# Refining a minibinder against an Erythrobacter SH3b domain-containing protein

The target is an SH3b domain-containing protein from Erythrobacter.

Target sequence: MTLALRMIAGAIAPMALAAPAAAEHLEPRNACSAMAGADEFRMTLVTAVANRDAEMLQTVVDPDILLDFGGGSGWREMRARLDAADYRLWDELDTVIRLGCDRAYQDSLVMPYYWGQDFGDMDAYGTYIVLGADVPMFATAKGESRIARLRWEAVEAVGFFDMVEGNREAPLWEVQTRNGKRGFVDHTLLRALVDYRLIAEQRDGGWKITTFVAGD

Starting binder sequence: MTEKELTRETRKRLFGQGLTLADAMEVQEMFNDALEAAEEAGGTEEAMNAAAEVFFEALEDILENR

Here is the predicted structure of the unmutated complex.
Amino acid sequence: MTLALRMIAGAIAPMALAAPAAAEHLEPRNACSAMAGADEFRMTLVTAVANRDAEMLQTVVDPDILLDFGGGSGWREMRARLDAADYRLWDELDTVIRLGCDRAYQDSLVMPYYWGQDFGDMDAYGTYIVLGADVPMFATAKGESRIARLRWEAVEAVGFFDMVEGNREAPLWEVQTRNGKRGFVDHTLLRALVDYRLIAEQRDGGWKITTFVAGD
Amino acid sequence: MTEKELTRETRKRLFGQGLTLADAMEVQEMFNDALEAAEEAGGTEEAMNAAAEVFFEALEDILENR
């Protein structure tokens, strides 16, 4: 009895060897669009923020939204912060919206896009995202001698000068790229990894923002 | 404690404190001194823990006396 090999002999495509784990370039992307209802949620959010429309915003905010790690929560508190000049919360919302979105853990939605990415062993409090496609890196703190061009990538601050309030005397910060290049970058083109980020989750009635926090 | 852990804990304590440039320079010098002290004491985890305790006591003084 011949066992008829009726299976088509398939060519086994070579499997790619393990690639580097972390994304190198973090340009804003709309990587959450495949999720059901995400585009409608985004359009409501963009419209509410563009018009500073708190009533429309409320329709996509979880009533128990987390606002900080010190007990700030809920829509009433969020509304108060939206009205307070010192939080600049409308501007912070506008910023994260402009930086794209991603799918994240357990099918949540996150903004900015880069918050959904893997930063490996980088220290979150020392990590910054370079804001731009062609950001000069200089050899000196005085902005002399361009030594690299950085593109939407994560860098780590060198030392603690990024902790100086206002940084009025040191407009260029020393940073190190993931491949070890070290140099000085205009601090206004750096956004802290732990700056404001938004998490949304599906609830009864659609997507709701459950978290809008800075820090850890 | 590793150097990376020391850095992370230092940044957590500095976050939002509004340092002057002079304070940041002092913290950087103290941090470097702690690493050097740990290396001179043998570079072990125990040496780093001891240096870190001294460093955090000094850091706390800076933050409380500003």

All structures and binding effects described here are computed predictions, not measurements.

## Design 1: L14F+L19H+Q28F

L14F+L19H+Q28F is computed to be strongly unfavorable, so the starting binder remains the template, the best design so far. In the template, L14 in helix 1 packs against target F160 and M163. Loop residue L19 touches target M163 and shares a backbone hydrogen bond with E165, while Q28 in helix 2 hydrogen-bonds to the F160 backbone. Three new rings may crowd this patch, but the variant cannot be placed reliably and no single edit can be blamed.

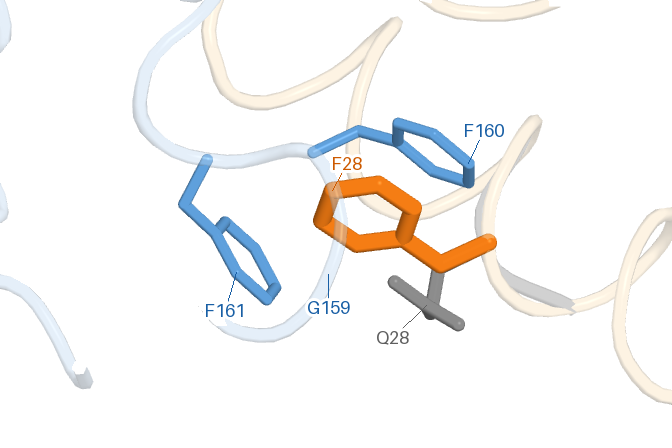
Q28F laid onto the template's pose, with the old side chain gray, the new one orange, and target G159, F160 and F161 blue. Dashes in these pictures mark polar contacts in a single prediction; the discussion ignores those that don't recur across predictions.

## Design 2: R8I+R11K+Q28K

R8I+R11K+Q28K is much less likely to bind, by the model, and is dropped. In helix 1 of the template, R8 rests on target D123. R11 forms a salt bridge with target D162, hydrogen-bonds to the A157 and G159 backbones, and packs against Y125, G126, F160 and M163. Lysine keeps the charge but offers fewer hydrogen-bond donors. With Q28 also changed and the binding mode uncertain, the cause stays open.

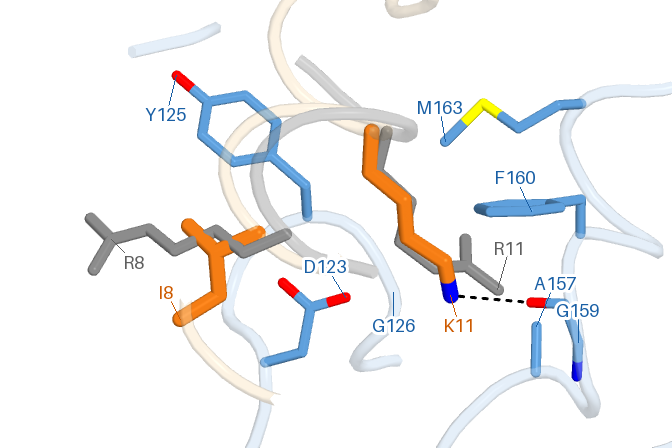
R11K and R8I near target D123, Y125, G159 and F160.

## Design 3: T7L

T7L is predicted to be helpful and becomes the template. The threonine in helix 1 only grazes target D123 and F160, whereas leucine packs against F160. A longer, nonpolar side chain probably covers the aromatic ring better. Binder L21 also gains a backbone hydrogen bond to target E169.

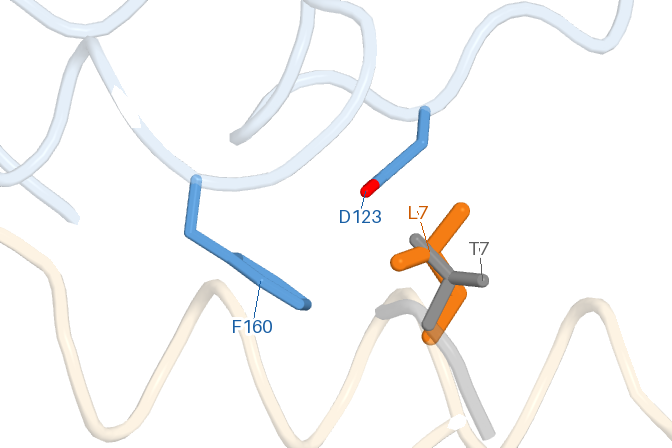
T7L beside target D123 and F160.

## Design 4: F15Y

F15Y is predicted to be harmless, with no clear gain, so the template keeps F15. Both rings at this loop position lie against target Y125, V194 and G215, and the added hydroxyl finds no new partner.

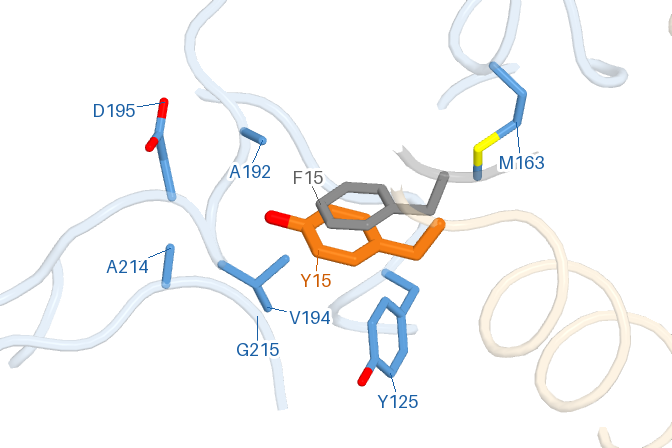
F15Y among target Y125, V194 and G215.

## Design 5: R8Q+K12H+Q28R

The combination R8Q+K12H+Q28R is computed to be very unfavorable and is set aside. In the template, R8 touches target D123, K12 lies on Y125 and pairs with D216, and Q28 packs against F160. Removing positive charge from helix 1 may suit this acidic surface poorly, as may a new charge beside F160. There is no dependable model of the complex to distinguish these ideas.

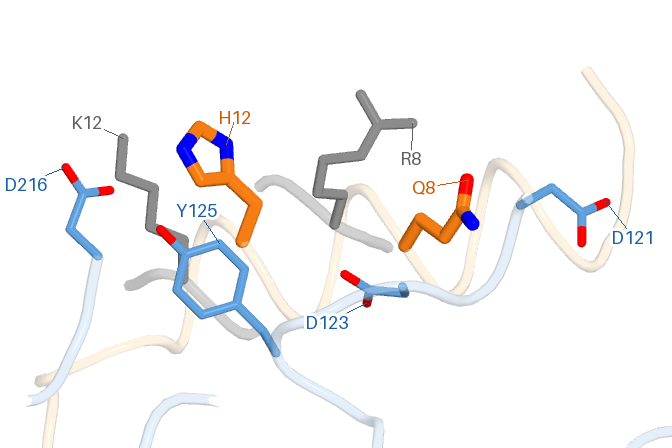
R8Q and K12H near target D123, Y125 and D216.

## Design 6: L7F+R11K+L14D

L7F+R11K+L14D is predicted to be harmful and is not kept. Binder F7 touches target G159 as well as F160. K11 preserves the D162 salt bridge and the G159 hydrogen bond, so lysine can do part of arginine's job. D14 keeps target M163 but loses F160; binder A24 also loses F160, and F15 leaves Y125 and V194, although R8 gains Y125. A carboxylate in a nonpolar patch is a plausible cause, but it is not tested alone.

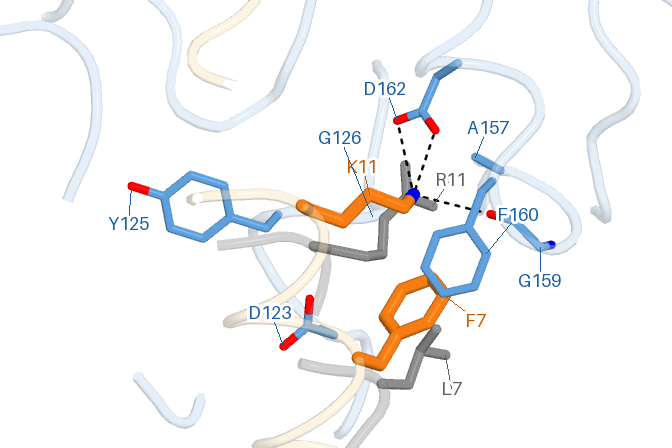
R11K and L7F with target Y125, G159, F160 and D162.

## Design 7: F15R

With F15R the binder is more likely to bind, by the model, and this design becomes the template. The arginine stays against target Y125 but gives up V194 and G215, while binder R11 and K12 lose their packing on Y125. These contacts do not explain the gain. One possibility is that positive charge suits the acidic surroundings.

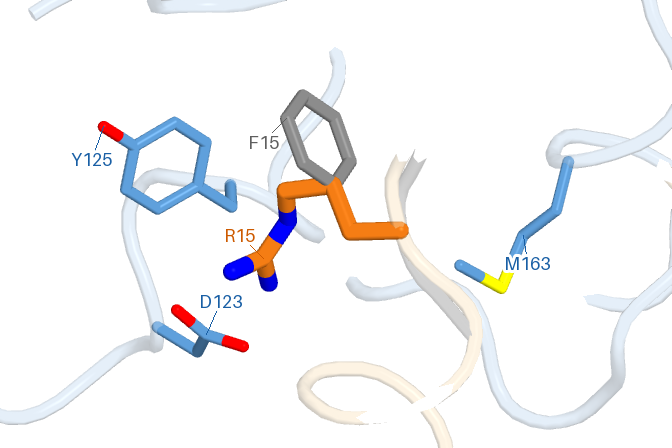
F15R, with the old binder laid onto the new pose, near target D123, Y125 and M163.

## Design 8: R15Y+L21V

R15Y+L21V is predicted to be very harmful, and the template stands. Its R15 lies on target Y125, and L21 in helix 2 packs against F161 and E169. Tyrosine removes the charge just gained, while valine may be too short to reach its partners. Design 4 tolerates Y15, which casts suspicion on L21V, but the variant has no trustworthy placement to confirm this.

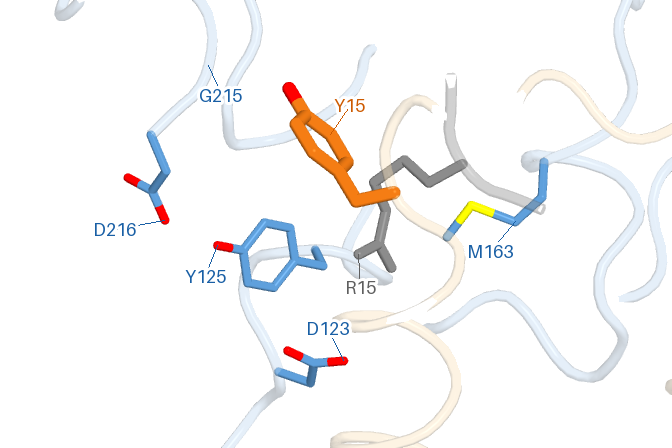
R15Y near target D123, Y125 and M163.

## Design 9: L14A+R15Y+Q28K

By the model, L14A+R15Y+Q28K is far less likely to bind, so it is discarded. Template residues L14 and Q28 both flank target F160, and R15 touches Y125. The edits shrink one neighbor of F160, put a charge on another, and neutralize position 15. No convincing complex emerges, and their effects cannot be separated.

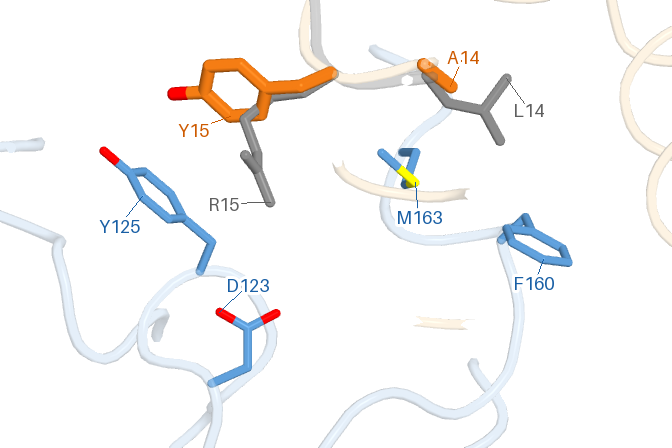
R15Y and L14A laid onto the template's pose, with target D123, Y125, F160 and M163.

## Design 10: K4F+L21M

K4F+L21M is computed to be favorable, and both edits enter the template. Near the start of helix 1, K4 now only brushes target D121 and E156, whereas F4 packs against E156, V158 and Q176. M21 keeps target F161 and trades E169 for N167. The ring's new packing is an appealing explanation, though either edit could contribute.

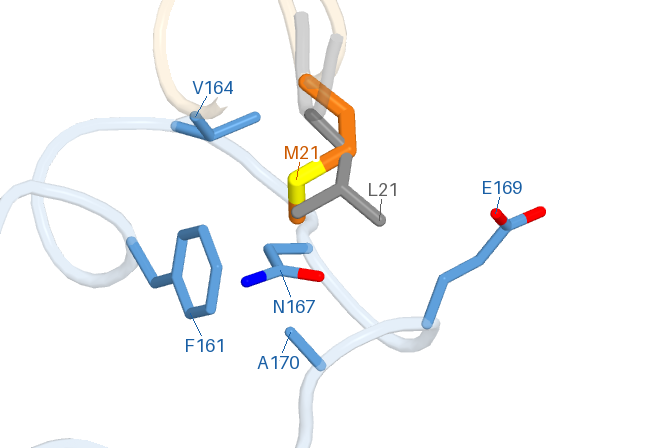
L21M with target F161, N167 and E169.

## Design 11: F4L+R11W+L19W

F4L+R11W+L19W is computed to be highly unfavorable and goes no further. Tryptophan cannot reproduce the salt bridge from binder R11 to target D162, and its bulk may disrupt the hydrogen bond to G159. The other edits shrink F4 against target V158 and enlarge L19, which only skims M163, V164 and E165. Losing R11 is a reasonable suspect, but the variant's position on the target is unresolved.

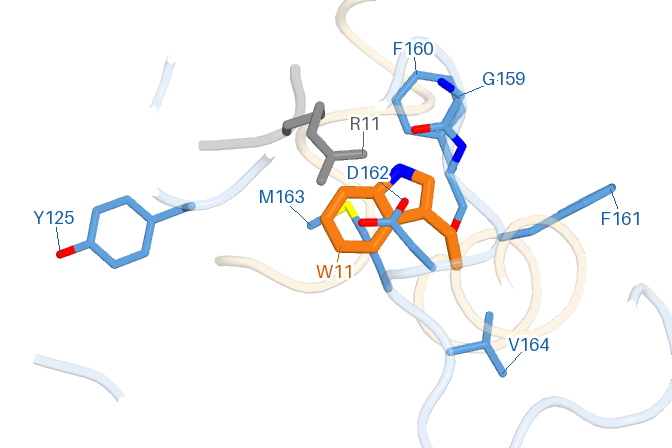
R11W laid onto the template's pose, with target G159, F160, D162 and M163.

## Design 12: M21F

M21F is predicted to be harmless but no real help, so M21 stays. The phenylalanine keeps target F161 and touches E169 and A170 in place of N167. This site appears to accept either large nonpolar side chain.

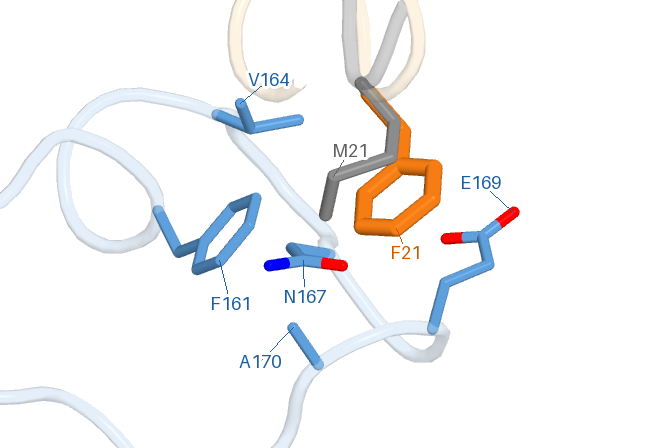
M21F with target F161, N167, E169 and A170.

## Design 13: M21F+M25G

M21F+M25G makes the binder much less likely to bind, by the model, and is not adopted. Template residues M21 and M25 both pack against target F161, and the variant has no reliable bound arrangement. Because M21F alone is neutral, the loss points to M25G. Glycine removes the side chain that meets F161 and tends to destabilize helices, and either effect could matter.

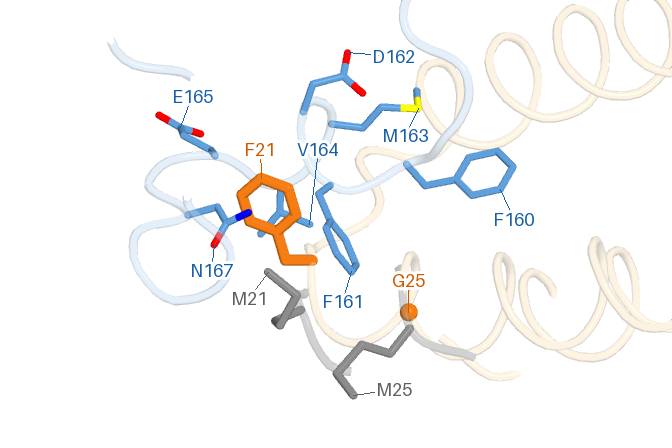
M21F and M25G laid onto the template's pose, near target F160, F161 and N167.

## Design 14: R15E

R15E is predicted to be severely harmful, so R15 is retained. In the current template, that arginine forms a salt bridge with target D123 besides packing on Y125. Glutamate loses the bridge and makes only faint contact with Y125 and M163, and new packing of binder M21 on target E169 and A170 does not compensate. Repulsion from D123 would fit the pattern here: positive is preferred, aromatic is tolerated, and negative is costly.

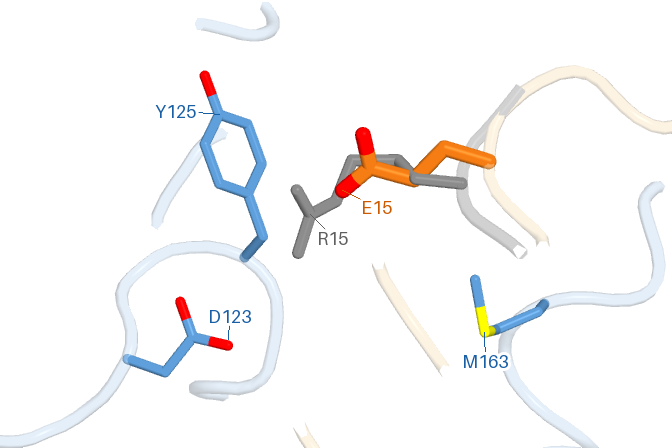
R15E beside target D123, Y125 and M163.

## Design 15: L14A

On its own, L14A is computed to be strongly unfavorable, and the template is unchanged. Leucine spans target F160 and M163, while alanine reaches only M163. This single edit suggests that covering F160 from position 14 matters greatly, and it may account for much of the loss in design 9.

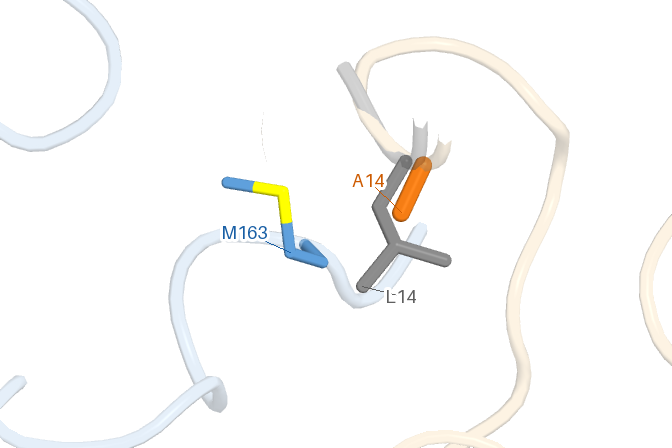
L14A, with the old binder laid onto the new pose, beside target M163.

## Design 16: L7I+L14W+F31W

The predicted effect of L7I+L14W+F31W is very harmful, and none of it carries forward. All three original side chains pack against target F160. Afterward, I7 touches only V158, W14 only M163, and W31 in helix 2 has no lasting target contact. Binder A24 and Q28 lose F160 too. The pocket around that ring seems to depend on shape as well as nonpolar character, though the individual edits are not isolated.

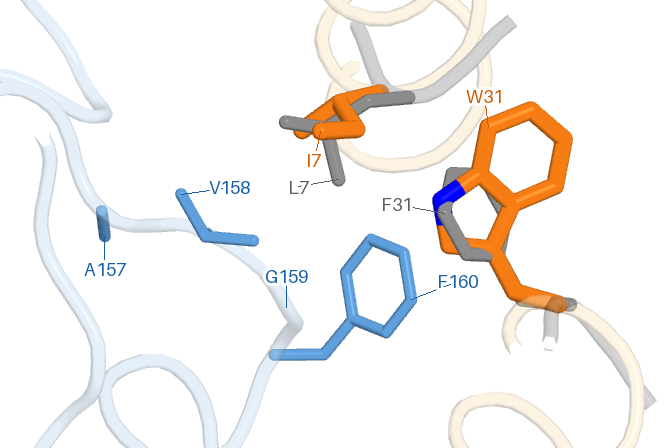
L7I and F31W near target V158, G159 and F160.

## Design 17: M21F+M25V+E26K

M21F+M25V+E26K is predicted to be helpful and becomes the template. F21 packs against target F161 and E169, and V25 preserves the contact with F161, so a compact nonpolar side chain can serve there. Position 26 makes no persistent target contact before or after. Since M21F alone is neutral, the gain presumably involves M25V, E26K or the combination. The contacts do not settle it, although the charge reversal might suit the acidic target from a distance.

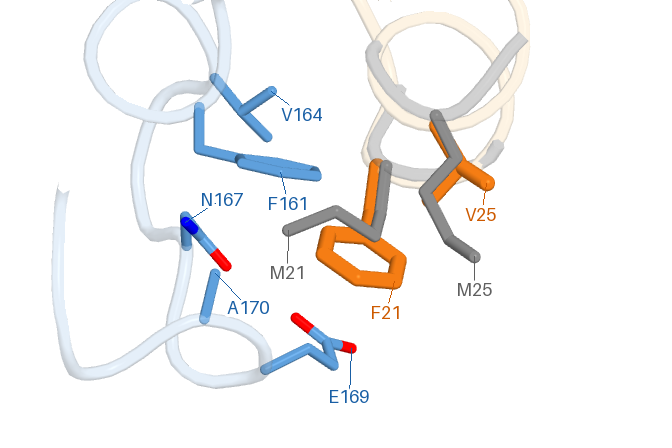
M21F and M25V with target F161, N167 and E169.

## What this target wants from a binder

Design 17 is the best overall and is far more likely to bind than the starting binder, by the model. It carries K4F+T7L+F15R+L21F+M25V+E26K, and its interface is predicted with confidence.

Final binder sequence: MTEFELLRETRKRLRGQGLTFADAVKVQEMFNDALEAAEEAGGTEEAMNAAAEVFFEALEDILENR

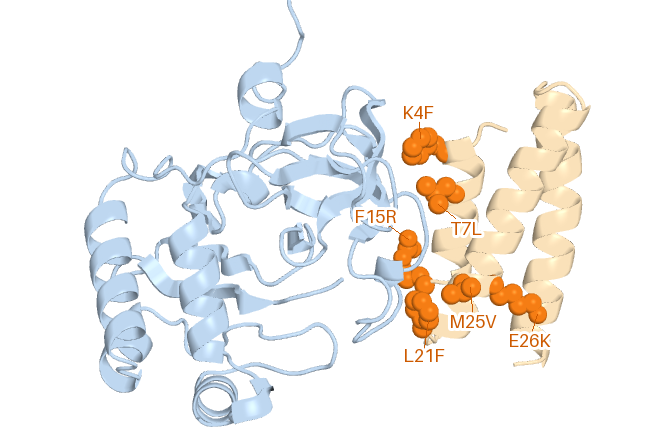
The final complex, with the target pale blue, the binder pale orange, and side chains that differ from the start as orange spheres.

The predictions favor a close-fitting, largely nonpolar pocket around target F160, built from binder L7, T10, R11 and L14 in helix 1 and A24, V27, Q28 and F31 in helix 2. Leucine has the clearest support, at positions 7 and 14. Neighboring target F161 is best met by a large nonpolar residue at 21, either methionine or phenylalanine, and a nonpolar side chain such as valine at 25. Binder F4 extends the packing to target V158 and Q176, though its benefit is seen only alongside another edit.

Around this core, the predictions favor complementary charges. Binder R11 pairs with target D162 and hydrogen-bonds to the G159 backbone, while R15 pairs with D123 and lies on Y125. In the final model, binder R8 also pairs with target E156, and binder E3 with target R182.

The clearest things to avoid, by the model, are alanine at 14, negative charge at 15 and glycine at 25. Every design that replaces R8, R11 or Q28, or puts a bulkier ring at 14 or 31, is also computed to be unfavorable. Those edits always come in groups, so they call for caution without showing that any one of them is at fault.